# Substitutions in a minibinder against a Spiroplasma PTS IIA component

The target is the cellobiose-specific IIA component of the PTS system from Spiroplasma.

Target sequence: MKQINFEEISFGIITFAGMAKSNGIMAIKSAKEGKIREARNLITEAEQNLVEAEKTHMDVIQQEAQGVKHQIPVLFMHAEDQMMTSQMVVELAKEFIDLYEKLLAKKVID

Starting binder: DEDDEDYTPRERAVLRSLDAAADRSDDALREVVDDVRRLFRLARRLGAAEFVLPDFQQIVAPLLRASQ

Modelled complex:
Amino acid sequence: MKQINFEEISFGIITFAGMAKSNGIMAIKSAKEGKIREARNLITEAEQNLVEAEKTHMDVIQQEAQGVKHQIPVLFMHAEDQMMTSQMVVELAKEFIDLYEKLLAKKVID
Amino acid sequence: DEDDEDYTPRERAVLRSLDAAADRSDDALREVVDDVRRLFRLARRLGAAEFVLPDFQQIVAPLLRASQ
Repeated sequence: MKQINFEEISFGIITFAGMAKSNGIMAIKSAKEGKIREARNLITEAEQNLVEAEKTHMDVIQQEAQGVKHQIPVLFMHAEDQMMTSQMVVELAKEFIDLYEKLLAKKVID
Repeated sequence: DEDDEDYTPRERAVLRSLDAAADRSDDALREVVDDVRRLFRLARRLGAAEFVLPDFQQIVAPLLRASQ
């Protein structure tokens, strides 16, 4: 049974979630500037970073499903909040990319 | 649709601008206005409306111009 280092996991989640959030924000900016291909590449990177954030979270879930009980530190709860917030930003960024692409195609914006 | 009494003044201004654009738009542009409205409602449902409100404010002005 693998020992869970919650401090290491939490900083990893925060790091990857932060990178995904930055990718999403930059994707919205790129789409606004008409750089739709660049915006979609940033979303792909964001999703890869979210996958990395999820990996160690899965280990905790699997151990608890097997009956292992953990004391969850506040830092890990913060990391989960950052992961969920970043997922939301990436999903909204996808919708903004679709919208900006349509606005550009219809010449509503330059 | 949603309870208008829950909207902030800035959100109501965006919605009024979208309503005005929709009233002036042909069918093709109205589809875009409806998409903007749907995205705004999605952002509210996710608790993210205040985060993306500046983007909506920047979108409604060209929509109004395009609708004229």

All structures and binding effects described here are computed predictions, not measurements.

## Mutant 1: Trp32, Ile39 and Asp58

The binder receives tryptophan in place of Val32, isoleucine in place of Leu39 and aspartate in place of Gln58. On the target, Val32 touches Lys102 and Lys106, Leu39 meets Glu95, Phe96 and Leu99, and Gln58 hydrogen-bonds to Lys32.

Predicted affinity is far lower, so the starting binder remains the current lead. No reliable binding arrangement emerges, and the three effects cannot be separated.

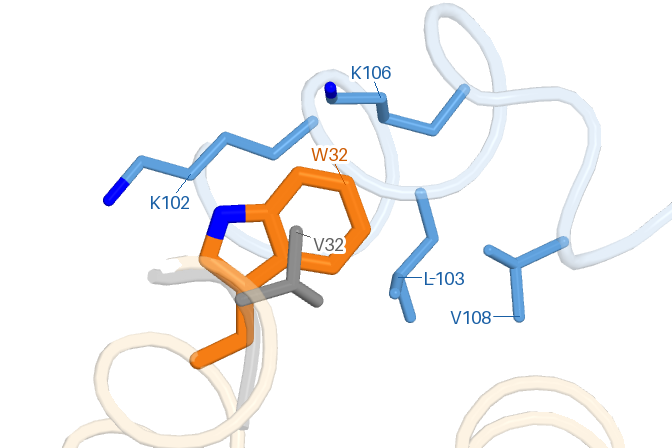
Tryptophan (orange) in place of Val32 (gray), with target Lys102, Leu103, Lys106 and Val108 (blue). These views use one predicted model apiece and draw its polar contacts as dashes; the text follows the consensus of the predictions, so the two can differ.

## Mutant 2: Asn39 and Gly48

This mutant has asparagine in place of Leu39 and glycine in place of Ala48. The leucine lies against target Glu95, Phe96 and Leu99, while the alanine grazes Leu92.

A large predicted loss follows, with the binder's position unresolved. Asparagine may suit the largely nonpolar patch poorly, and glycine may loosen its helix.

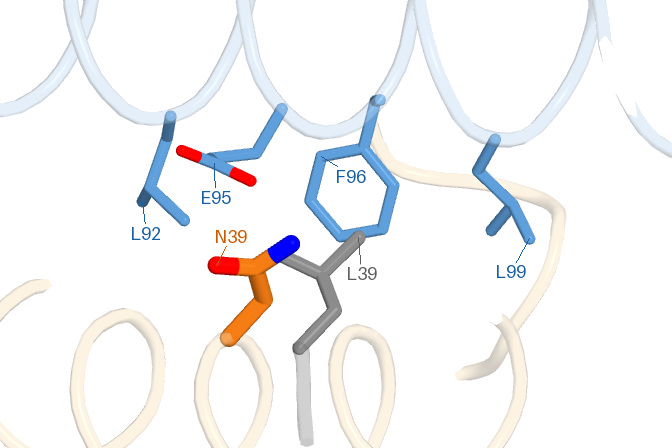
Asparagine in place of Leu39, with target Leu92, Glu95, Phe96 and Leu99.

## Mutant 3: Asp28, Tyr39 and Phe66

Tyrosine in place of Leu39 accompanies aspartate in place of Ala28 and phenylalanine in place of Ala66. Beside the well-packed leucine, both alanines are peripheral: Ala28 brushes target Lys106, and Ala66 has no consistent partner.

The modelled interaction gets much weaker, leaving no dependable contacts. Tyrosine may be too bulky for the leucine's site.

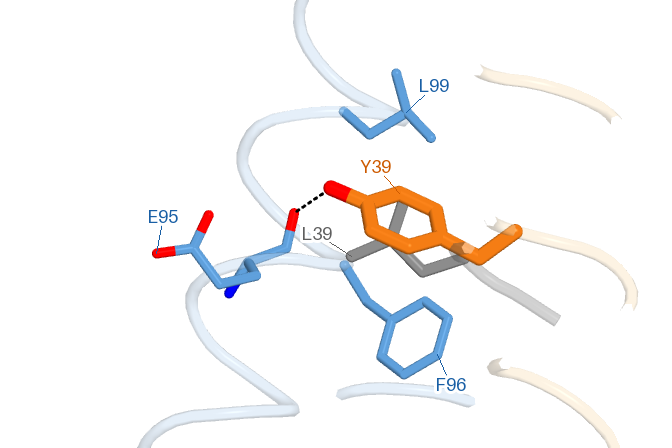
Tyrosine in place of Leu39, with target Glu95, Phe96 and Leu99 and the old binder overlaid on the new pose.

## Mutant 4: Val28, Thr35 and Lys66

The substitutions are valine in place of Ala28, threonine in place of Asp35 and lysine in place of Ala66. Of the old residues, only Asp35 makes a firm contact, a salt bridge to target Lys102.

The combination is predicted to be severely damaging. The complex is poorly defined, but losing that charge pair is a plausible cause.

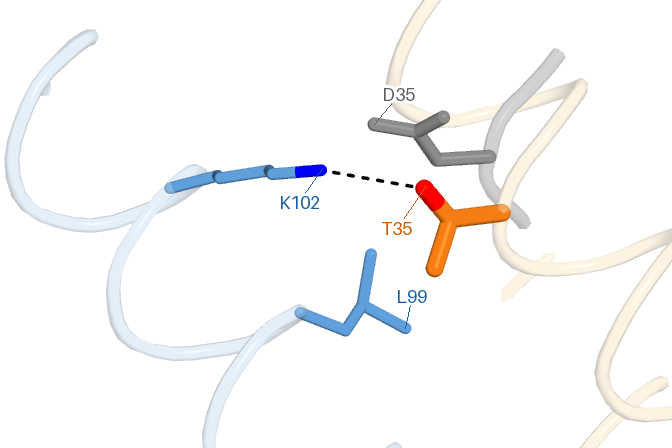
Threonine in place of Asp35, with target Leu99 and Lys102.

## Mutant 5: Tyr39, His55 and Phe63

Tyrosine in place of Leu39 returns, with histidine in place of Asp55 and phenylalanine in place of Leu63. Leu39 and Asp55 both touch target Phe96, and Leu63 touches target Val108.

Predicted affinity is much lower, and the binder finds no settled position. Three new rings may overcrowd its binding face.

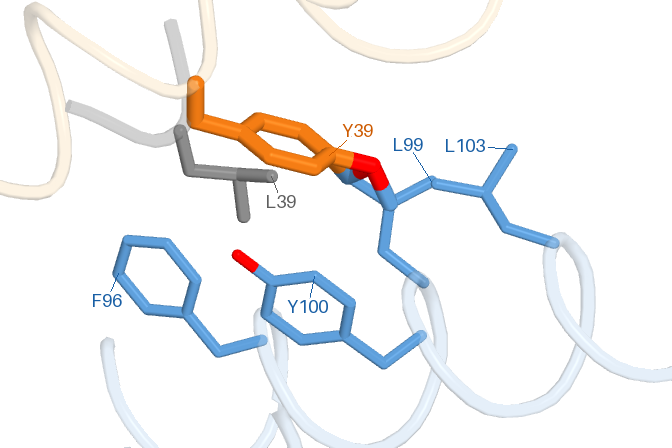
Tyrosine in place of Leu39, with target Phe96, Leu99, Tyr100 and Leu103 and the old binder overlaid on the new pose.

## Mutant 6: Lys42, Met46 and Gln48

The binder takes lysine in place of Leu42, methionine in place of Leu46 and glutamine in place of Ala48. All three old residues touch target Leu92, the alanine only faintly, and Leu46 also meets target Met88.

A large predicted gain makes this the current lead. Lys42 forms salt bridges to target Glu91 and Glu95, Met46 spans target Met88, Glu91 and Leu92, and Gln48 rests on Leu92. Binder Ala43 and Phe51 gain contacts with target Leu92 and Val89, respectively, while Leu39 loses target Leu99. Pairing a positive charge with two glutamates probably helps, as may methionine's flexible reach, but no single substitution can be credited.

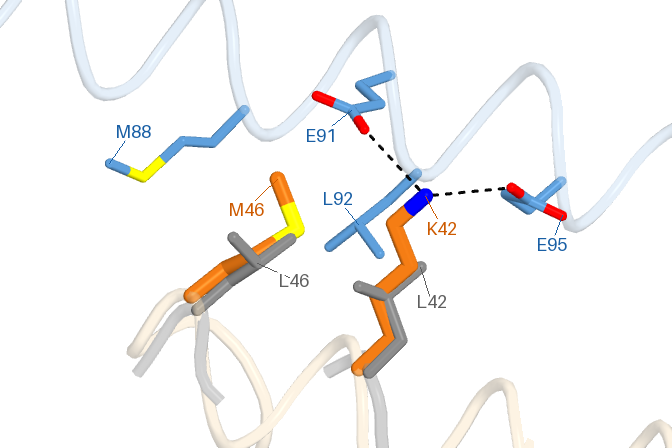
Methionine in place of Leu46 and lysine in place of Leu42, with target Met88, Glu91, Leu92 and Glu95.

## Mutant 7: Val42, Gln51 and Asp58

Here valine is in place of Lys42, glutamine in place of Phe51 and aspartate in place of Gln58. On the target, Lys42 pairs with the glutamates, Phe51 covers Ile25 and Val89, and Gln58 bonds to Lys32.

These substitutions are predicted to destabilize the complex greatly. New contacts are uncertain, though giving up both salt bridges and aromatic packing could account for the result.

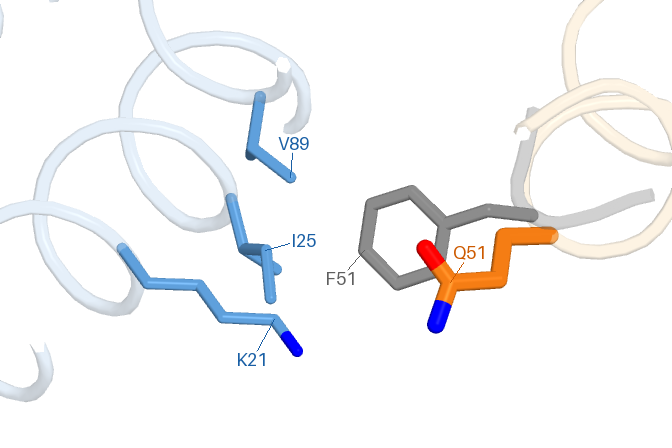
Glutamine in place of Phe51, with target Lys21, Ile25 and Val89.

## Mutant 8: Leu28, Tyr42 and Tyr56

Leucine in place of Ala28, near target Lys106, joins tyrosine in place of both Lys42 and Phe56. The lysine bridges target Glu91 and Glu95, and the phenylalanine sits against target Phe96.

The predicted loss is large, with no trustworthy geometry. Tyrosine cannot supply lysine's charge, and a hydroxyl at position 56 may be costly to bury.

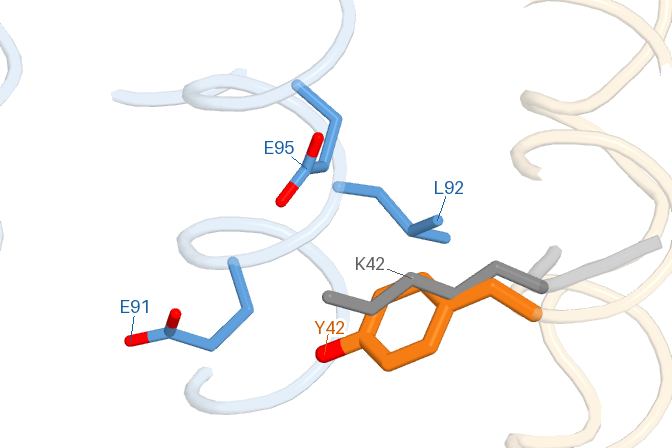
Tyrosine in place of Lys42, with target Glu91, Leu92 and Glu95.

## Mutant 9: Trp28, Lys39 and Leu62

This mutant carries tryptophan in place of Ala28, lysine in place of Leu39 and leucine in place of Pro62. On the target, Ala28 skims Lys106, Leu39 touches Glu95 and Phe96, and Pro62 touches Val108 and Ile109.

Predicted affinity is lower. Trp28 reaches target Lys106 and Val108, and Lys39 meets target Leu99 and forms a salt bridge to Glu95 but leaves Phe96. Binder positions 62 and 63 both lose Val108. The lost packing may outweigh the additions.

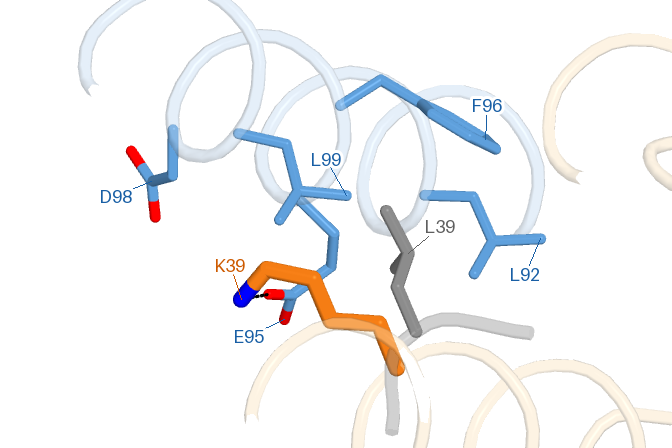
Lysine in place of Leu39, with target Glu95, Phe96 and Leu99.

## Mutant 10: Ile32, Leu51 and Tyr59

Isoleucine in place of Val32 comes with leucine in place of Phe51 and tyrosine in place of Ile59. The target partners are Lys102, Leu103 and Lys106 for Val32, Ile25 and Val89 for Phe51, and Tyr100 and Leu103 for Ile59.

The modelled interaction becomes far weaker and its geometry unclear. The new residues are still largely hydrophobic, which suggests that shape matters too.

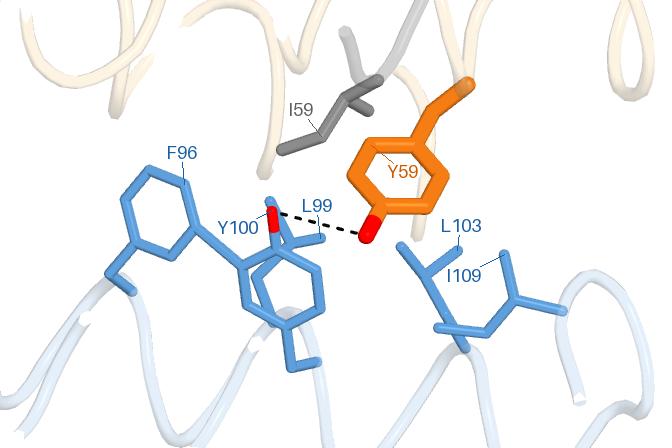
Tyrosine in place of Ile59, with target Phe96, Leu99, Tyr100 and Leu103.

## Mutant 11: Glu55 and Phe63

The binder has glutamate in place of Asp55 and phenylalanine in place of Leu63. In the current lead, Asp55 touches target Phe96 and hydrogen-bonds to Tyr100, while Leu63 meets target Val108.

The pair is predicted to be strongly damaging. Glu55 keeps the aspartate's contacts and adds target Ile28 and a salt bridge to Lys32. Phe63 adds target Leu103, which binder Ile59 trades for Phe96. These contacts do not readily explain the loss, although the ring may displace Ile59.

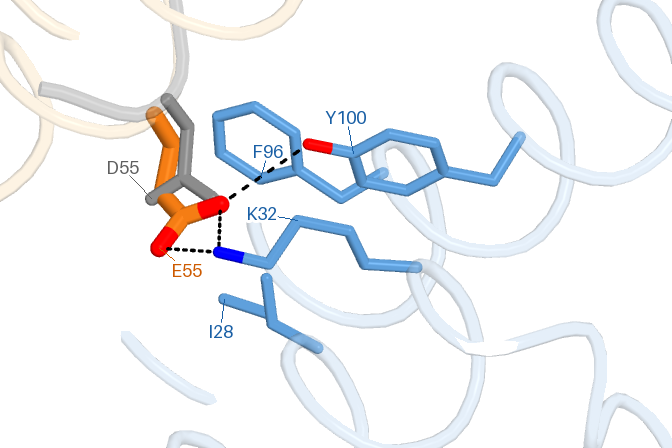
Glutamate in place of Asp55, with target Ile28, Lys32, Phe96 and Tyr100.

## Mutant 12: Glu43 and Ile62

Glutamate in place of Ala43 is paired with isoleucine in place of Pro62. The alanine lies against target Leu92, the proline against target Val108 and Ile109.

Predicted affinity falls steeply, and the binder cannot be placed reliably. A larger, charged side chain may fit badly against Leu92.

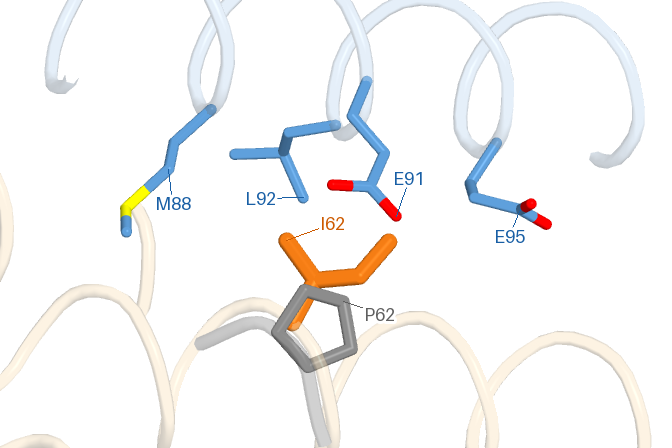
Isoleucine in place of Pro62, with target Met88, Glu91, Leu92 and Glu95 and the old binder overlaid on the new pose.

## Mutant 13: Ile52, Asn59 and Ile63

Isoleucine goes in place of both Val52 and Leu63, and asparagine in place of Ile59. On the target, Val52 touches Phe96, Leu63 touches Val108, and Ile59 touches Tyr100 and Leu103.

The result is a large predicted loss and an ill-defined complex. Polar asparagine in a hydrophobic site is one likely contributor.

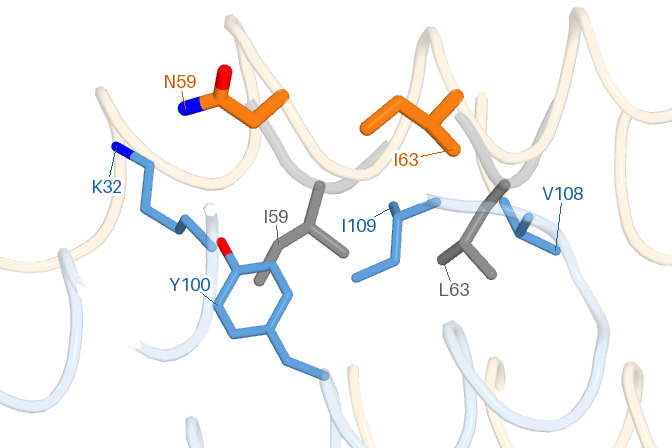
Asparagine in place of Ile59 and isoleucine in place of Leu63, with target Lys32, Tyr100, Val108 and Ile109 and the old binder overlaid on the new pose.

## Mutant 14: Leu43 and Ala63

Leucine in place of Ala43 and alanine in place of Leu63 alter the neighbors of target Leu92 and Val108, respectively.

This exchange is predicted to destabilize the complex severely, leaving its contacts uncertain. Leucine may crowd Leu92, while alanine may fall short of Val108.

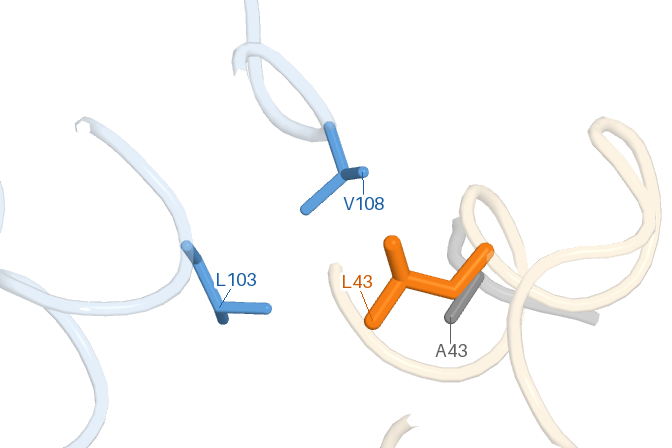
Leucine in place of Ala43, with target Leu103 and Val108 and the old binder overlaid on the new pose.

## Mutant 15: Val55 and Ala62

The substitutions are valine in place of Asp55 and alanine in place of Pro62. The aspartate touches target Phe96 and bonds to Tyr100, and the proline rests on target Val108 and Ile109.

Predicted affinity is higher, and this mutant becomes the current lead. Val55 nestles among target Ile28, Phe96 and Tyr100, while Ala62 only grazes the proline's partners. Binder Ile59 adds target Phe96 and Leu99. Nonpolar packing at position 55 plausibly outweighs the lost hydrogen bond, though removing proline may also relax the helix.

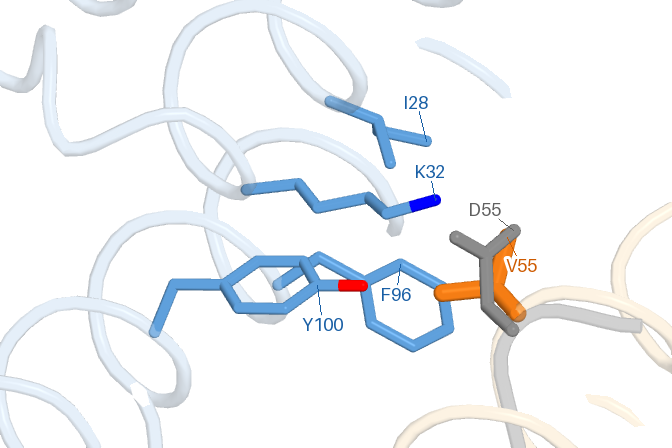
Valine in place of Asp55, with target Ile28, Lys32, Phe96 and Tyr100.

## Mutant 16: Met32, Leu36 and Gly42

The binder receives methionine in place of Val32, leucine in place of Val36 and glycine in place of Lys42. On the target, Val32 meets Leu103 and Lys106, Val36 meets Leu99, and Lys42 pairs with Glu91 and Glu95.

The modelled interaction weakens sharply, with no clear binding mode. Glycine forfeits the salt bridges, and the two longer side chains may disturb close packing.

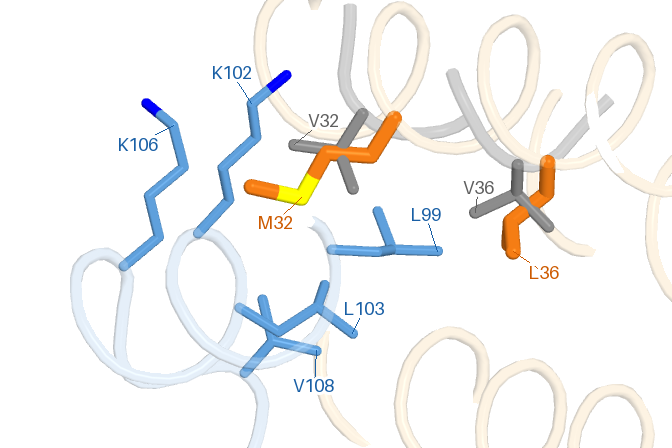
Methionine in place of Val32 and leucine in place of Val36, with target Leu99, Lys102, Leu103 and Lys106.

## The final design: Lys42, Met46, Gln48, Val55 and Ala62

Mutant 15, which inherits the substitutions of mutant 6, is the best design, with far higher predicted affinity than the starting binder and a confidently modelled interface.

Final binder: DEDDEDYTPRERAVLRSLDAAADRSDDALREVVDDVRRLFRKARRMGQAEFVLPVFQQIVAALLRASQ

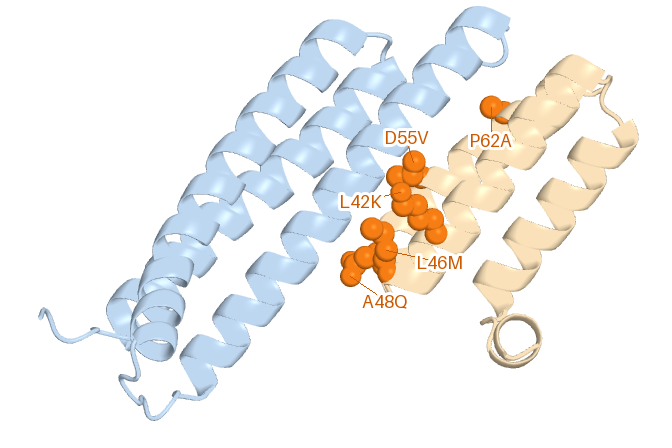
The final complex, with the target pale blue, the binder pale orange and the substituted side chains as orange spheres.

## What the target wants from a binder

The predictions favor two binder helices with a closely fitted hydrophobic face. Binder Leu39, Val52, Val55, Phe56 and Ile59 surround target Phe96. Small Ala43, flexible Met46 and Gln48 cover target Leu92, and aromatic Phe51 lies against target Lys21, Ile25 and Val89. The binder's aliphatic Val32, Val36, Leu63 and Ala66 extend this face over target Leu99, Leu103 and Val108.

Around it, the predictions favor complementary polar groups: a positive charge at binder position 42 for target Glu91 and Glu95, an acid at 35 for target Lys102, and a hydrogen-bond acceptor at 58 for target Lys32.

They disfavor combinations that remove the salt bridges, enlarge position 43, or replace the aliphatic residues at 32, 39, 59 and 63, even when new contacts form. Because every mutant combines substitutions, these preferences for individual positions remain inferences.